A nanobody against a DUF4258 domain-containing protein

The starting design was a 126-residue nanobody (VHH), modelled against a DUF4258 domain-containing protein from Candidatus Methanofastidiosa. All structures and binding changes described here were computed, not measured.

Target sequence: MPQNQKNEVQELKEKLKLFSKDNVQYSDHFLIRMAQRDGNLEEVIALLLNPEKLVYFYKEKSNQGEIVYNLHFKISNTKTLKLPVIINRSGHKNLYIITYIMIYEPWKKAAKKWIY

Starting design: QVQLVESGGGLVQAGGSLRLSCAVSGRVSSIKDVGWFRQAPGKEREFVAGIHRNSGETYVADSAKGRFTISRDNAKNSVYLQMDSLKPEDTALYYCAAIDYDLGDDIYDSYMFEYWGQGTQVTVSS

Here is the predicted structure of the unmutated complex.
């Protein structure tokens, strides 16, 4: 990854650490997808709030105009967890998790599809 | 669990036509929605067209309305994008994407799609 992307990831990690468990919100869709992939909510919250495994992200605008952070966490050398998240949704301090996507690829391969 | 393979891309002159195919394999019965997205160099990935597997209802982005048609052949586990009246602005890498959850409306944001193909290049020369 380019050096500027590494700096942006580190800055995002520091921002995420400012949130607590009480700030984490999520959709019903996220819960269903996580359960279908044998995920655990407490583990996801830990990944978000102690984001040492965050290795890549990109931003996009949703159809409703919200900025979505597509977070990529290295789970193993063969698995990457992608979490699309809205930070401070509707002006409130929160991390809103939209869905749960387990990618069975190393994170660099998973990220390559989104690098301009 | 699910694999998508696009085909049918190529070089075509403006005004021409192409038909893209998306072959779906693996746990095909679980797939609810299939969509086509595209990404031109230096631009964000954008939605092109989508189809709800159960109802057959389709949605086409404004930029493609009247020119592109999405269809399905469930017996072949395939989804097609017929692209007519092609313009140079349609030049992009085209991706097929799928989810195994019913979205319930016509909002096709890319972050909702879990399964992605590797893409097929469409180049429209003027």
């Amino acid at each position: 990854m380019p050096q500027n992307q590494k700096n942006e990831v580190q800055e995002l990690k520091e921002k995420l650490k400012l949130f607590s468990k009480d700030n984490v919100q999520y959709s019903d869709h996220f819960l269903i997808r996580m359960a279908q992939r044998d995920g655990n909510l407490e583990e996801v919250i830990a990944l978000l709030l102690n984001p040492e495994k965050l290795v890549y992200f990109y931003k996009e605008k949703s159809n409703q105009g919200e900025i979505v952070y597509n977070l990529h966490f290295k789970i193993s050398n063969t698995k990457t967890l992608k979490l699309p998240v809205i930070i401070n949704r509707s002006g409130h301090k929160n991390l809103y998790i939209i869905t749960y996507i387990m990618i069975y690829e190393p994170w660099k391969k998973a990220a390559k599809k989104w690098i301009y | 669990q699910v694999q998508l393979v696009e085909s049918g891309g190529g070089l075509v002159q403006a005004g021409g036509s192409l038909r893209l195919s998306c072959a779906v394999s693996g746990r095909v019965s679980s797939i609810k929605d299939v969509g086509w997205f595209r990404q031109a160099p230096g631009k964000e990935r954008e939605f092109v067209a989508g189809i709800h597997r159960n109802s057959g209802e389709t949605y086409v982005a404004d930029s493609a309305k009247g020119r592109f048609t999405i269809s399905r052949d469930n017996a072949k586990n395939s989804v097609y994008l017929q692209m007519d009246s092609l313009k140079p602005e349609d030049t992009a890498l085209y991706y097929c994407a799928a989810i195994d959850y019913d979205l319930g409306d016509d909002i096709y944001d890319s972050y909702m799609f879990e399964y992605w193909g590797q893409g097929t290049q469409v180049t429209v020369s003027s």

Numbering is sequential along each chain, not by an antibody scheme, and all edits refer to the binder.

The binder sat on the target mainly through CDR3. Its Asp100 and Glu114 formed salt bridges with the target's helical Arg33 and Arg37, while its Tyr101 and Met112 rested against target His29. Binder Tyr111 lay across the target's strands, with binder Asp109 and Ser110 hydrogen bonding nearby. From the framework, Arg45 and Trp116 leaned on target Trp114.

Trial 1 checked p.Asp109Tyr in silico, and it looked like a large downgrade. Binder Asp109 had touched target Ser62 and hydrogen bonded to the side chain and backbone of target Asn63. The variant could not be placed reliably, perhaps because a bulky ring fitted this polar loop poorly. The starting design remained the current lead.

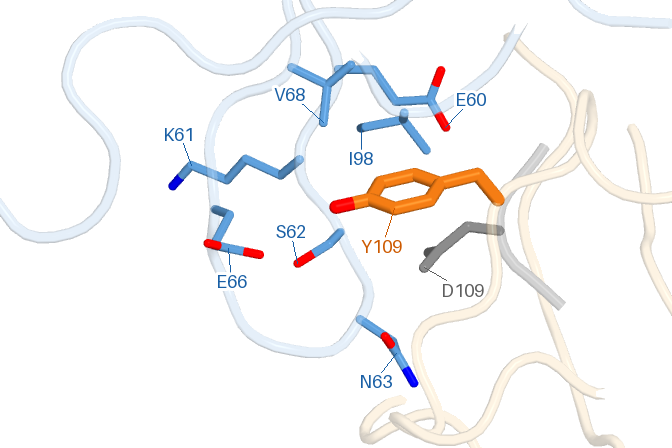
Binder edit p.Asp109Tyr near target Glu60, Ser62 and Asn63, with the old side chain gray, the new one orange and target residues blue. Each close-up shows one of several predicted models, with close polar atoms joined by dashes; a bond that most other predictions lack is treated as absent in the text.

Trial 2 modelled p.Tyr111Met with p.Glu114Tyr, which appeared to impair binding severely. Binder Tyr111 had covered target Glu60, Ser62, Val68, Pro84 and Ile98, and binder Glu114 had paired with both target arginines. No dependable pose emerged. Losing either the broad ring or the charge could have been responsible, and neither edit was kept.

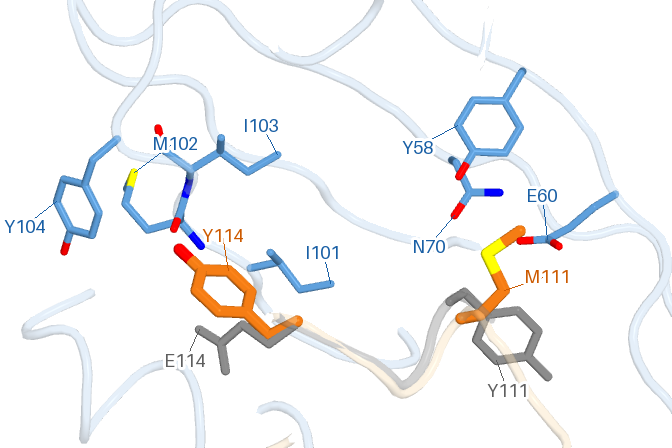
Edits p.Tyr111Met and p.Glu114Tyr, laid onto the earlier pose, near target Glu60, Asn70 and Ile101.

With p.Asp102Pro and p.Glu114Asp in trial 3, predicted affinity rose. The shorter Asp114 kept the salt bridges to target Arg33 and Arg37 but left target Ile101. Binder Gln1, Ile99 and Tyr101 gained contacts with target Tyr104, Arg33 and Ile32, respectively. Position 102 made no steady contact in either form, though proline may have stiffened CDR3. Neither edit could be credited alone, and both entered the current lead.

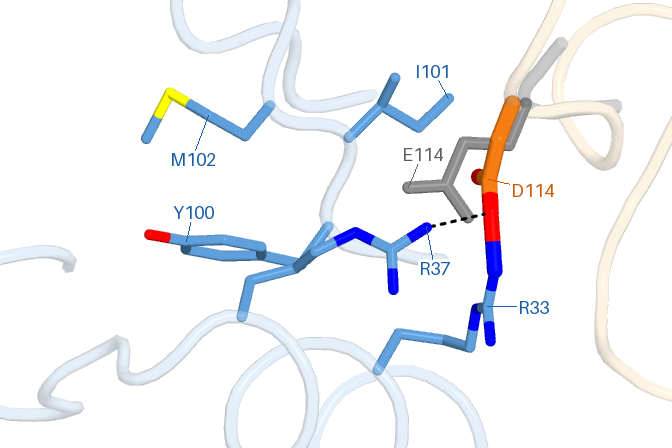
Edit p.Glu114Asp beside target Arg33, Arg37 and Ile101.

Following p.Tyr101Asp and p.Tyr111Ile in trial 4, the target was expected to be bound far worse than by the current lead. Binder Tyr101 had rested on target His29, Ile32 and Arg33, and binder Tyr111 on the patch around target Val68. The variant's placement was uncertain, but smaller side chains plausibly could not cover what the rings had. The pair was dropped.

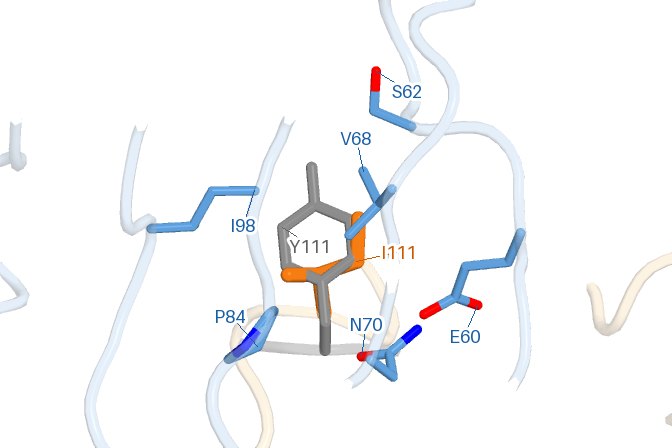
Edit p.Tyr111Ile among target Glu60, Val68, Pro84 and Ile98.

For p.Asp114Ile with p.Tyr115Glu in trial 5, the predicted change in binding was a large decrease. Isoleucine could not replace Asp114's salt bridges, and the tyrosine that had hydrogen bonded to target Arg37 was also gone. Moving the acid one position along apparently did not compensate, although there was no trustworthy pose to inspect. The current lead stood.

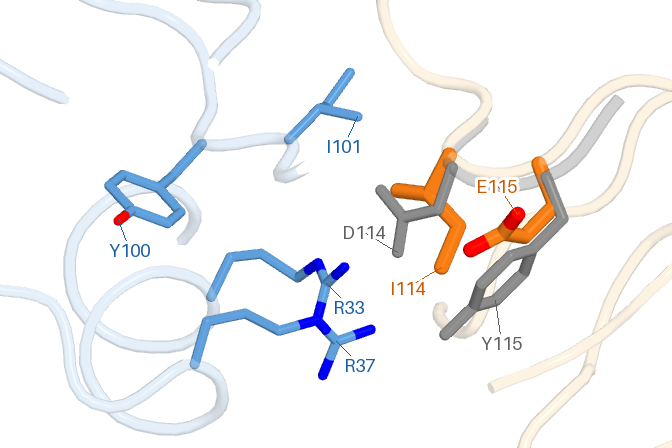
Edits p.Asp114Ile and p.Tyr115Glu near target Arg33, Arg37 and Ile101.

Trial 6 checked p.Asn54Arg with p.Asp109Glu computationally, and the pair looked like an upgrade. Glu109 kept the aspartate's charge and its contacts with target Ser62 and Asn63, including the hydrogen bonds. Binder position 54, in CDR2, had no lasting target contact before or after, while framework Pro41 newly met target Tyr116. These contacts did not clearly explain the gain. Both edits were carried forward.

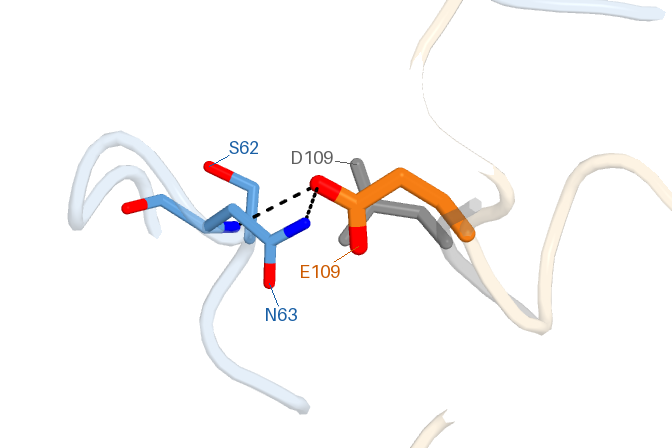
Edit p.Asp109Glu beside target Ser62 and Asn63.

Modelled in trial 7 were p.Glu109Asp and p.Asp114Gly, which appeared to weaken binding greatly. No reliable arrangement was found. Asp109 had engaged target Asn63 in earlier designs, so suspicion fell more on glycine, which removed the acid facing target Arg33 and Arg37 and may have loosened the loop. Both edits were discarded.

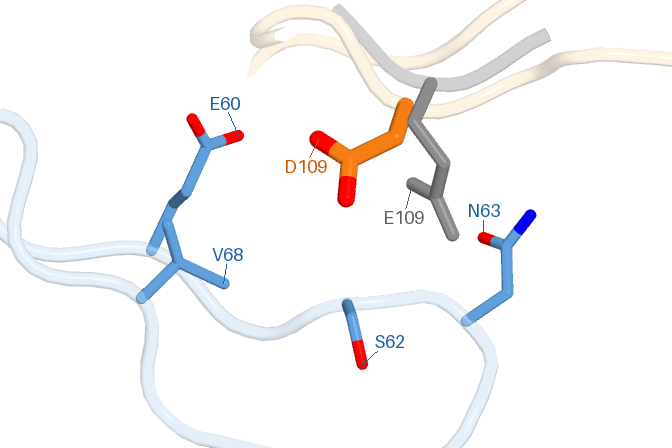
Edit p.Glu109Asp, superimposed on the earlier pose, near target Ser62 and Asn63.

With p.Tyr101Arg alone in trial 8, computed affinity fell sharply. The tyrosine had lain against target His29, Ile32 and Arg33, whereas the variant had no convincing placement. The likely problem was trading an aromatic surface for a positive charge beside target Arg33. The current lead kept Tyr101.

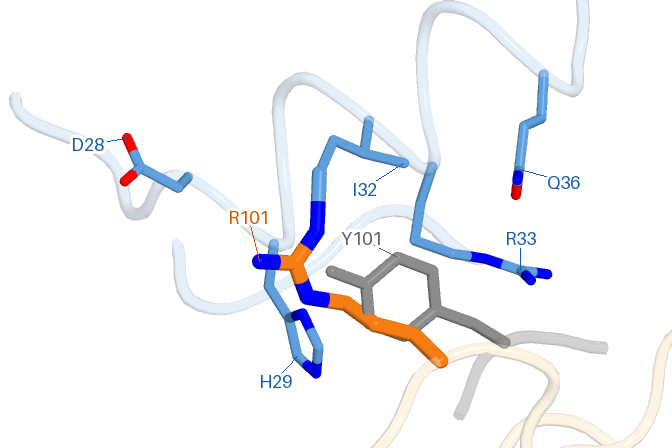
Edit p.Tyr101Arg near target His29, Ile32 and Arg33.

After p.Ile99Trp and p.Ile107His in trial 9, the target was predicted to be held far more weakly than by the current lead. Binder Ile99 had touched target Arg33, while binder Ile107 had no steady partner in the current lead. Tryptophan may have crowded the target helix, but the pose was unresolved and the edits were not separated. Neither was retained.

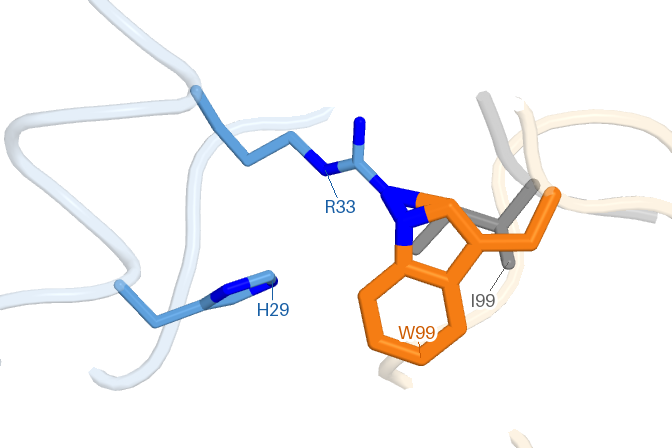
Edit p.Ile99Trp beside target His29 and Arg33.

The computed binding change for trial 10, p.Asp100Phe with p.Ile107Arg, was a steep decrease. Phe100 kept a backbone hydrogen bond to target Arg33 but lost the salt bridges to that residue and target Arg37. Binder Tyr101 left target His29 and Ile32, and binder Ile99 left target Arg33, although binder Tyr101 and Asp114 made new contacts with that arginine. Position 107 still had no steady partner, so the missing acid seemed the likelier cause. The pair was set aside.

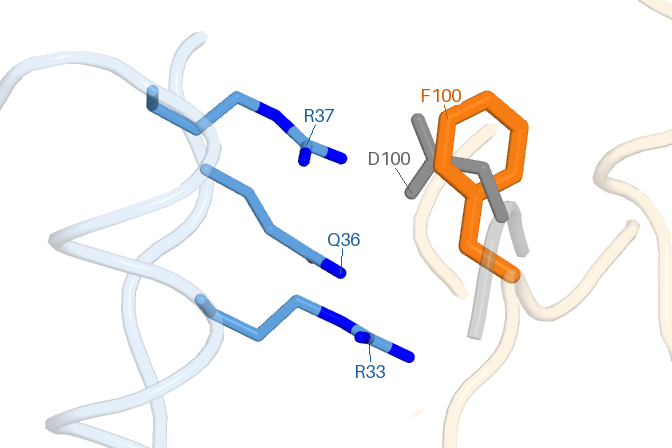
Edit p.Asp100Phe near target Arg33, Gln36 and Arg37.

Trial 11 checked p.Phe113Tyr in silico, and it looked like an improvement. Either ring only grazed target Ile101. Binder Gln1 and Pro41 lost their contacts with target Tyr104 and Tyr116, and binder Asp100 lost its bridge to target Arg37. The added hydroxyl was the only chemical change, but the contacts did not explain its benefit. Tyr113 joined the current lead.

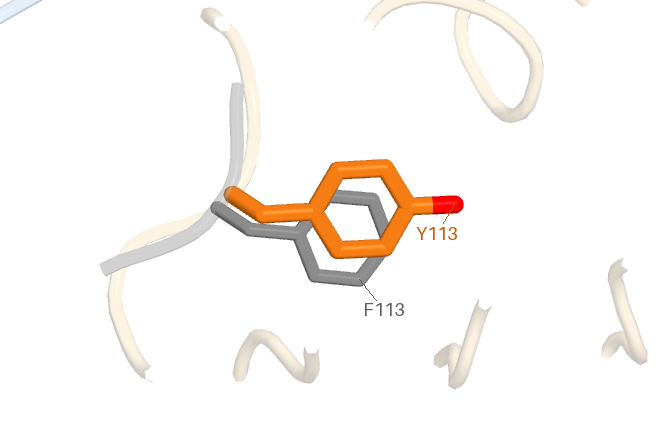
Edit p.Phe113Tyr, with no target residue close enough to be drawn.

Trial 12 modelled p.Tyr111Leu with p.Asp114Glu, and binding appeared to suffer badly. Leu111 still reached target Val68 and Ile98 but not Glu60, Ser62 or Pro84, and binder Ser110 lost its hydrogen bond to target Glu60. Glu114 kept the arginine bridges and touched target Ile101, and binder Asp100 regained target Arg37. The lost contacts thus pointed to the missing ring. Neither edit was kept.

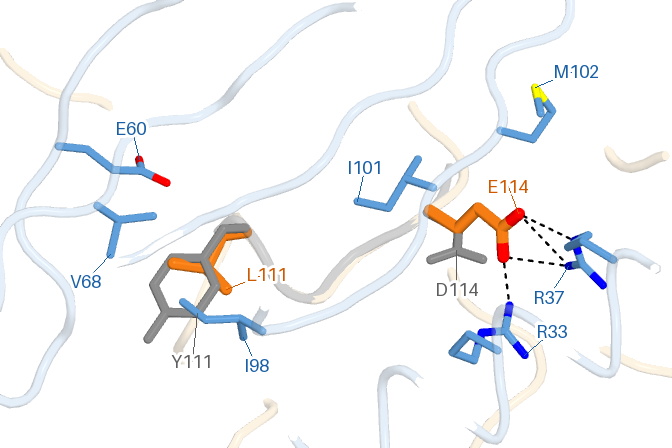
Edits p.Tyr111Leu and p.Asp114Glu with target Arg33, Arg37, Glu60, Val68 and Ile98.

With p.Ser110Lys and p.Tyr113Leu in trial 13, predicted affinity dropped steeply. Binder Ser110 had hydrogen bonded to target Glu60, and binder Tyr113 had just brushed target Ile101. Lysine could in principle pair with glutamate, but the variant could not be positioned with confidence. Its length, or the loss of the ring at 113, may have disturbed CDR3. The current lead was unchanged.

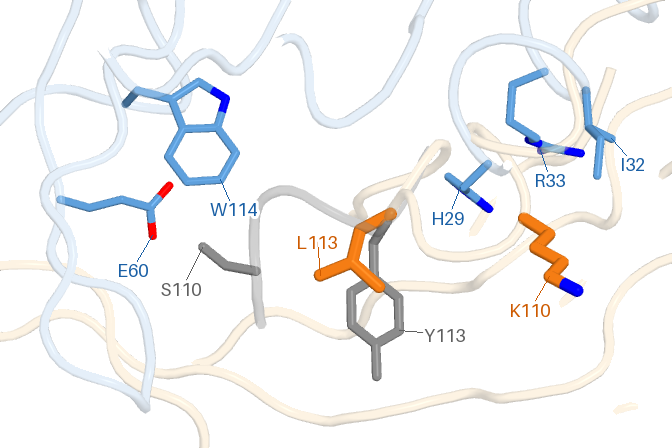
Edits p.Ser110Lys and p.Tyr113Leu, overlaid on the earlier pose, near target His29, Arg33, Glu60 and Trp114.

Following p.His52Asn in trial 14, the target was expected to be bound about as well as by the current lead. Neither side chain at this CDR2 position made a persistent target contact, which fitted the neutral result. The binder kept His52.

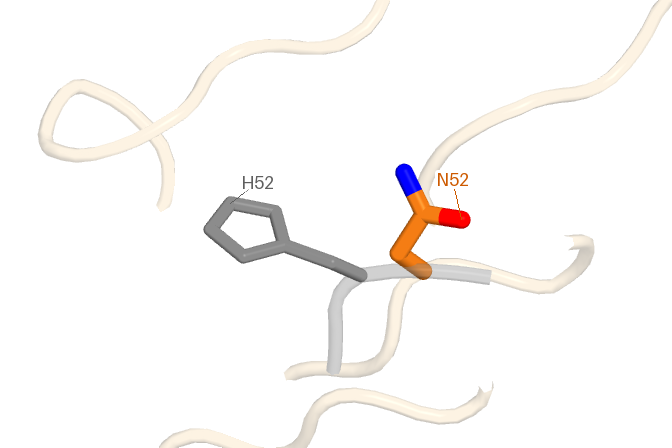
Edit p.His52Asn, with no target residue near enough to appear.

For p.Pro102Asp with p.Asp114Glu in trial 15, the predicted binding change was essentially nil. Position 102 still lacked a steady contact. Glu114 bridged both target arginines and touched target Ile101, and binder Asp100 recovered its bridge to target Arg37. Undoing trial 3 therefore cost little in this background, which further implicated Leu111 in trial 12. The current lead stayed as it was.

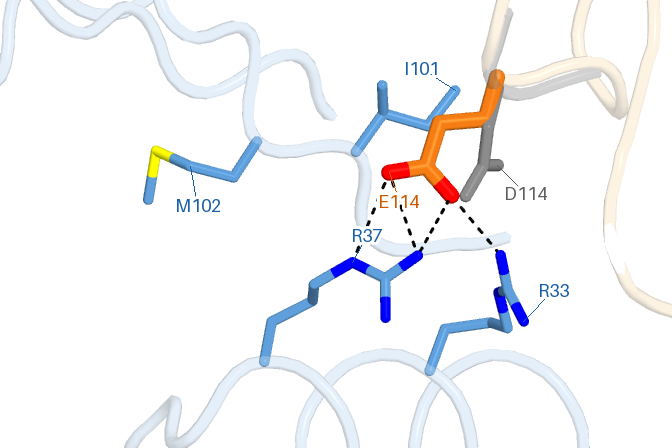
Edit p.Asp114Glu beside target Arg33, Arg37 and Ile101.

Trial 16 checked p.Asp100Tyr with p.Ser110Arg computationally, and the pair looked like a major downgrade. The edits replaced the acid paired with target Arg33 and the small hydroxyl side chain bonded to target Glu60. No credible pose remained, and either bulky replacement might have been the cause. Neither was adopted.

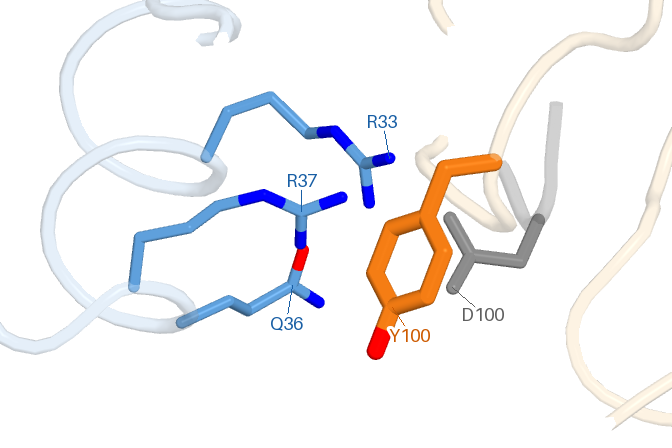
Edit p.Asp100Tyr, laid onto the earlier pose, near target Arg33, Gln36 and Arg37.

The best design overall came from trial 11 and carried p.Asn54Arg, p.Asp102Pro, p.Asp109Glu, p.Phe113Tyr and p.Glu114Asp. It was predicted to bind far better than the start, with moderate confidence in its modelled interface.

Final design: QVQLVESGGGLVQAGGSLRLSCAVSGRVSSIKDVGWFRQAPGKEREFVAGIHRRSGETYVADSAKGRFTISRDNAKNSVYLQMDSLKPEDTALYYCAAIDYPLGDDIYESYMYDYWGQGTQVTVSS

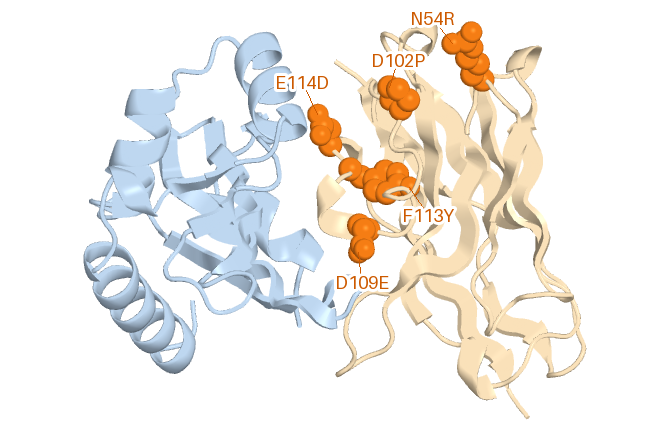
The whole final complex, with the target pale blue, the binder pale orange and side chains that differ from the start as orange spheres.

The predictions favored a binder with acids at positions 100 and 114, facing target Arg33 and Arg37, with either aspartate or glutamate serving at 114. They favored tyrosine at binder 101, against the helix bearing target His29 and Ile32, and at binder 111, across the patch around target Val68, Pro84 and Ile98. The preferred designs also had an acid at 109 for target Asn63, a small serine at 110 for target Glu60 and tyrosine at 113. Framework Arg45 and Trp116 rested on target Trp114 but were never varied. The changes to avoid, several seen only in pairs, were removing the interface acids, replacing Tyr101 or Tyr111 with nonaromatic residues, and putting large side chains at 99, 109 or 110. Predicted gains came with conservative edits at the interface, sometimes accompanied by edits outside it.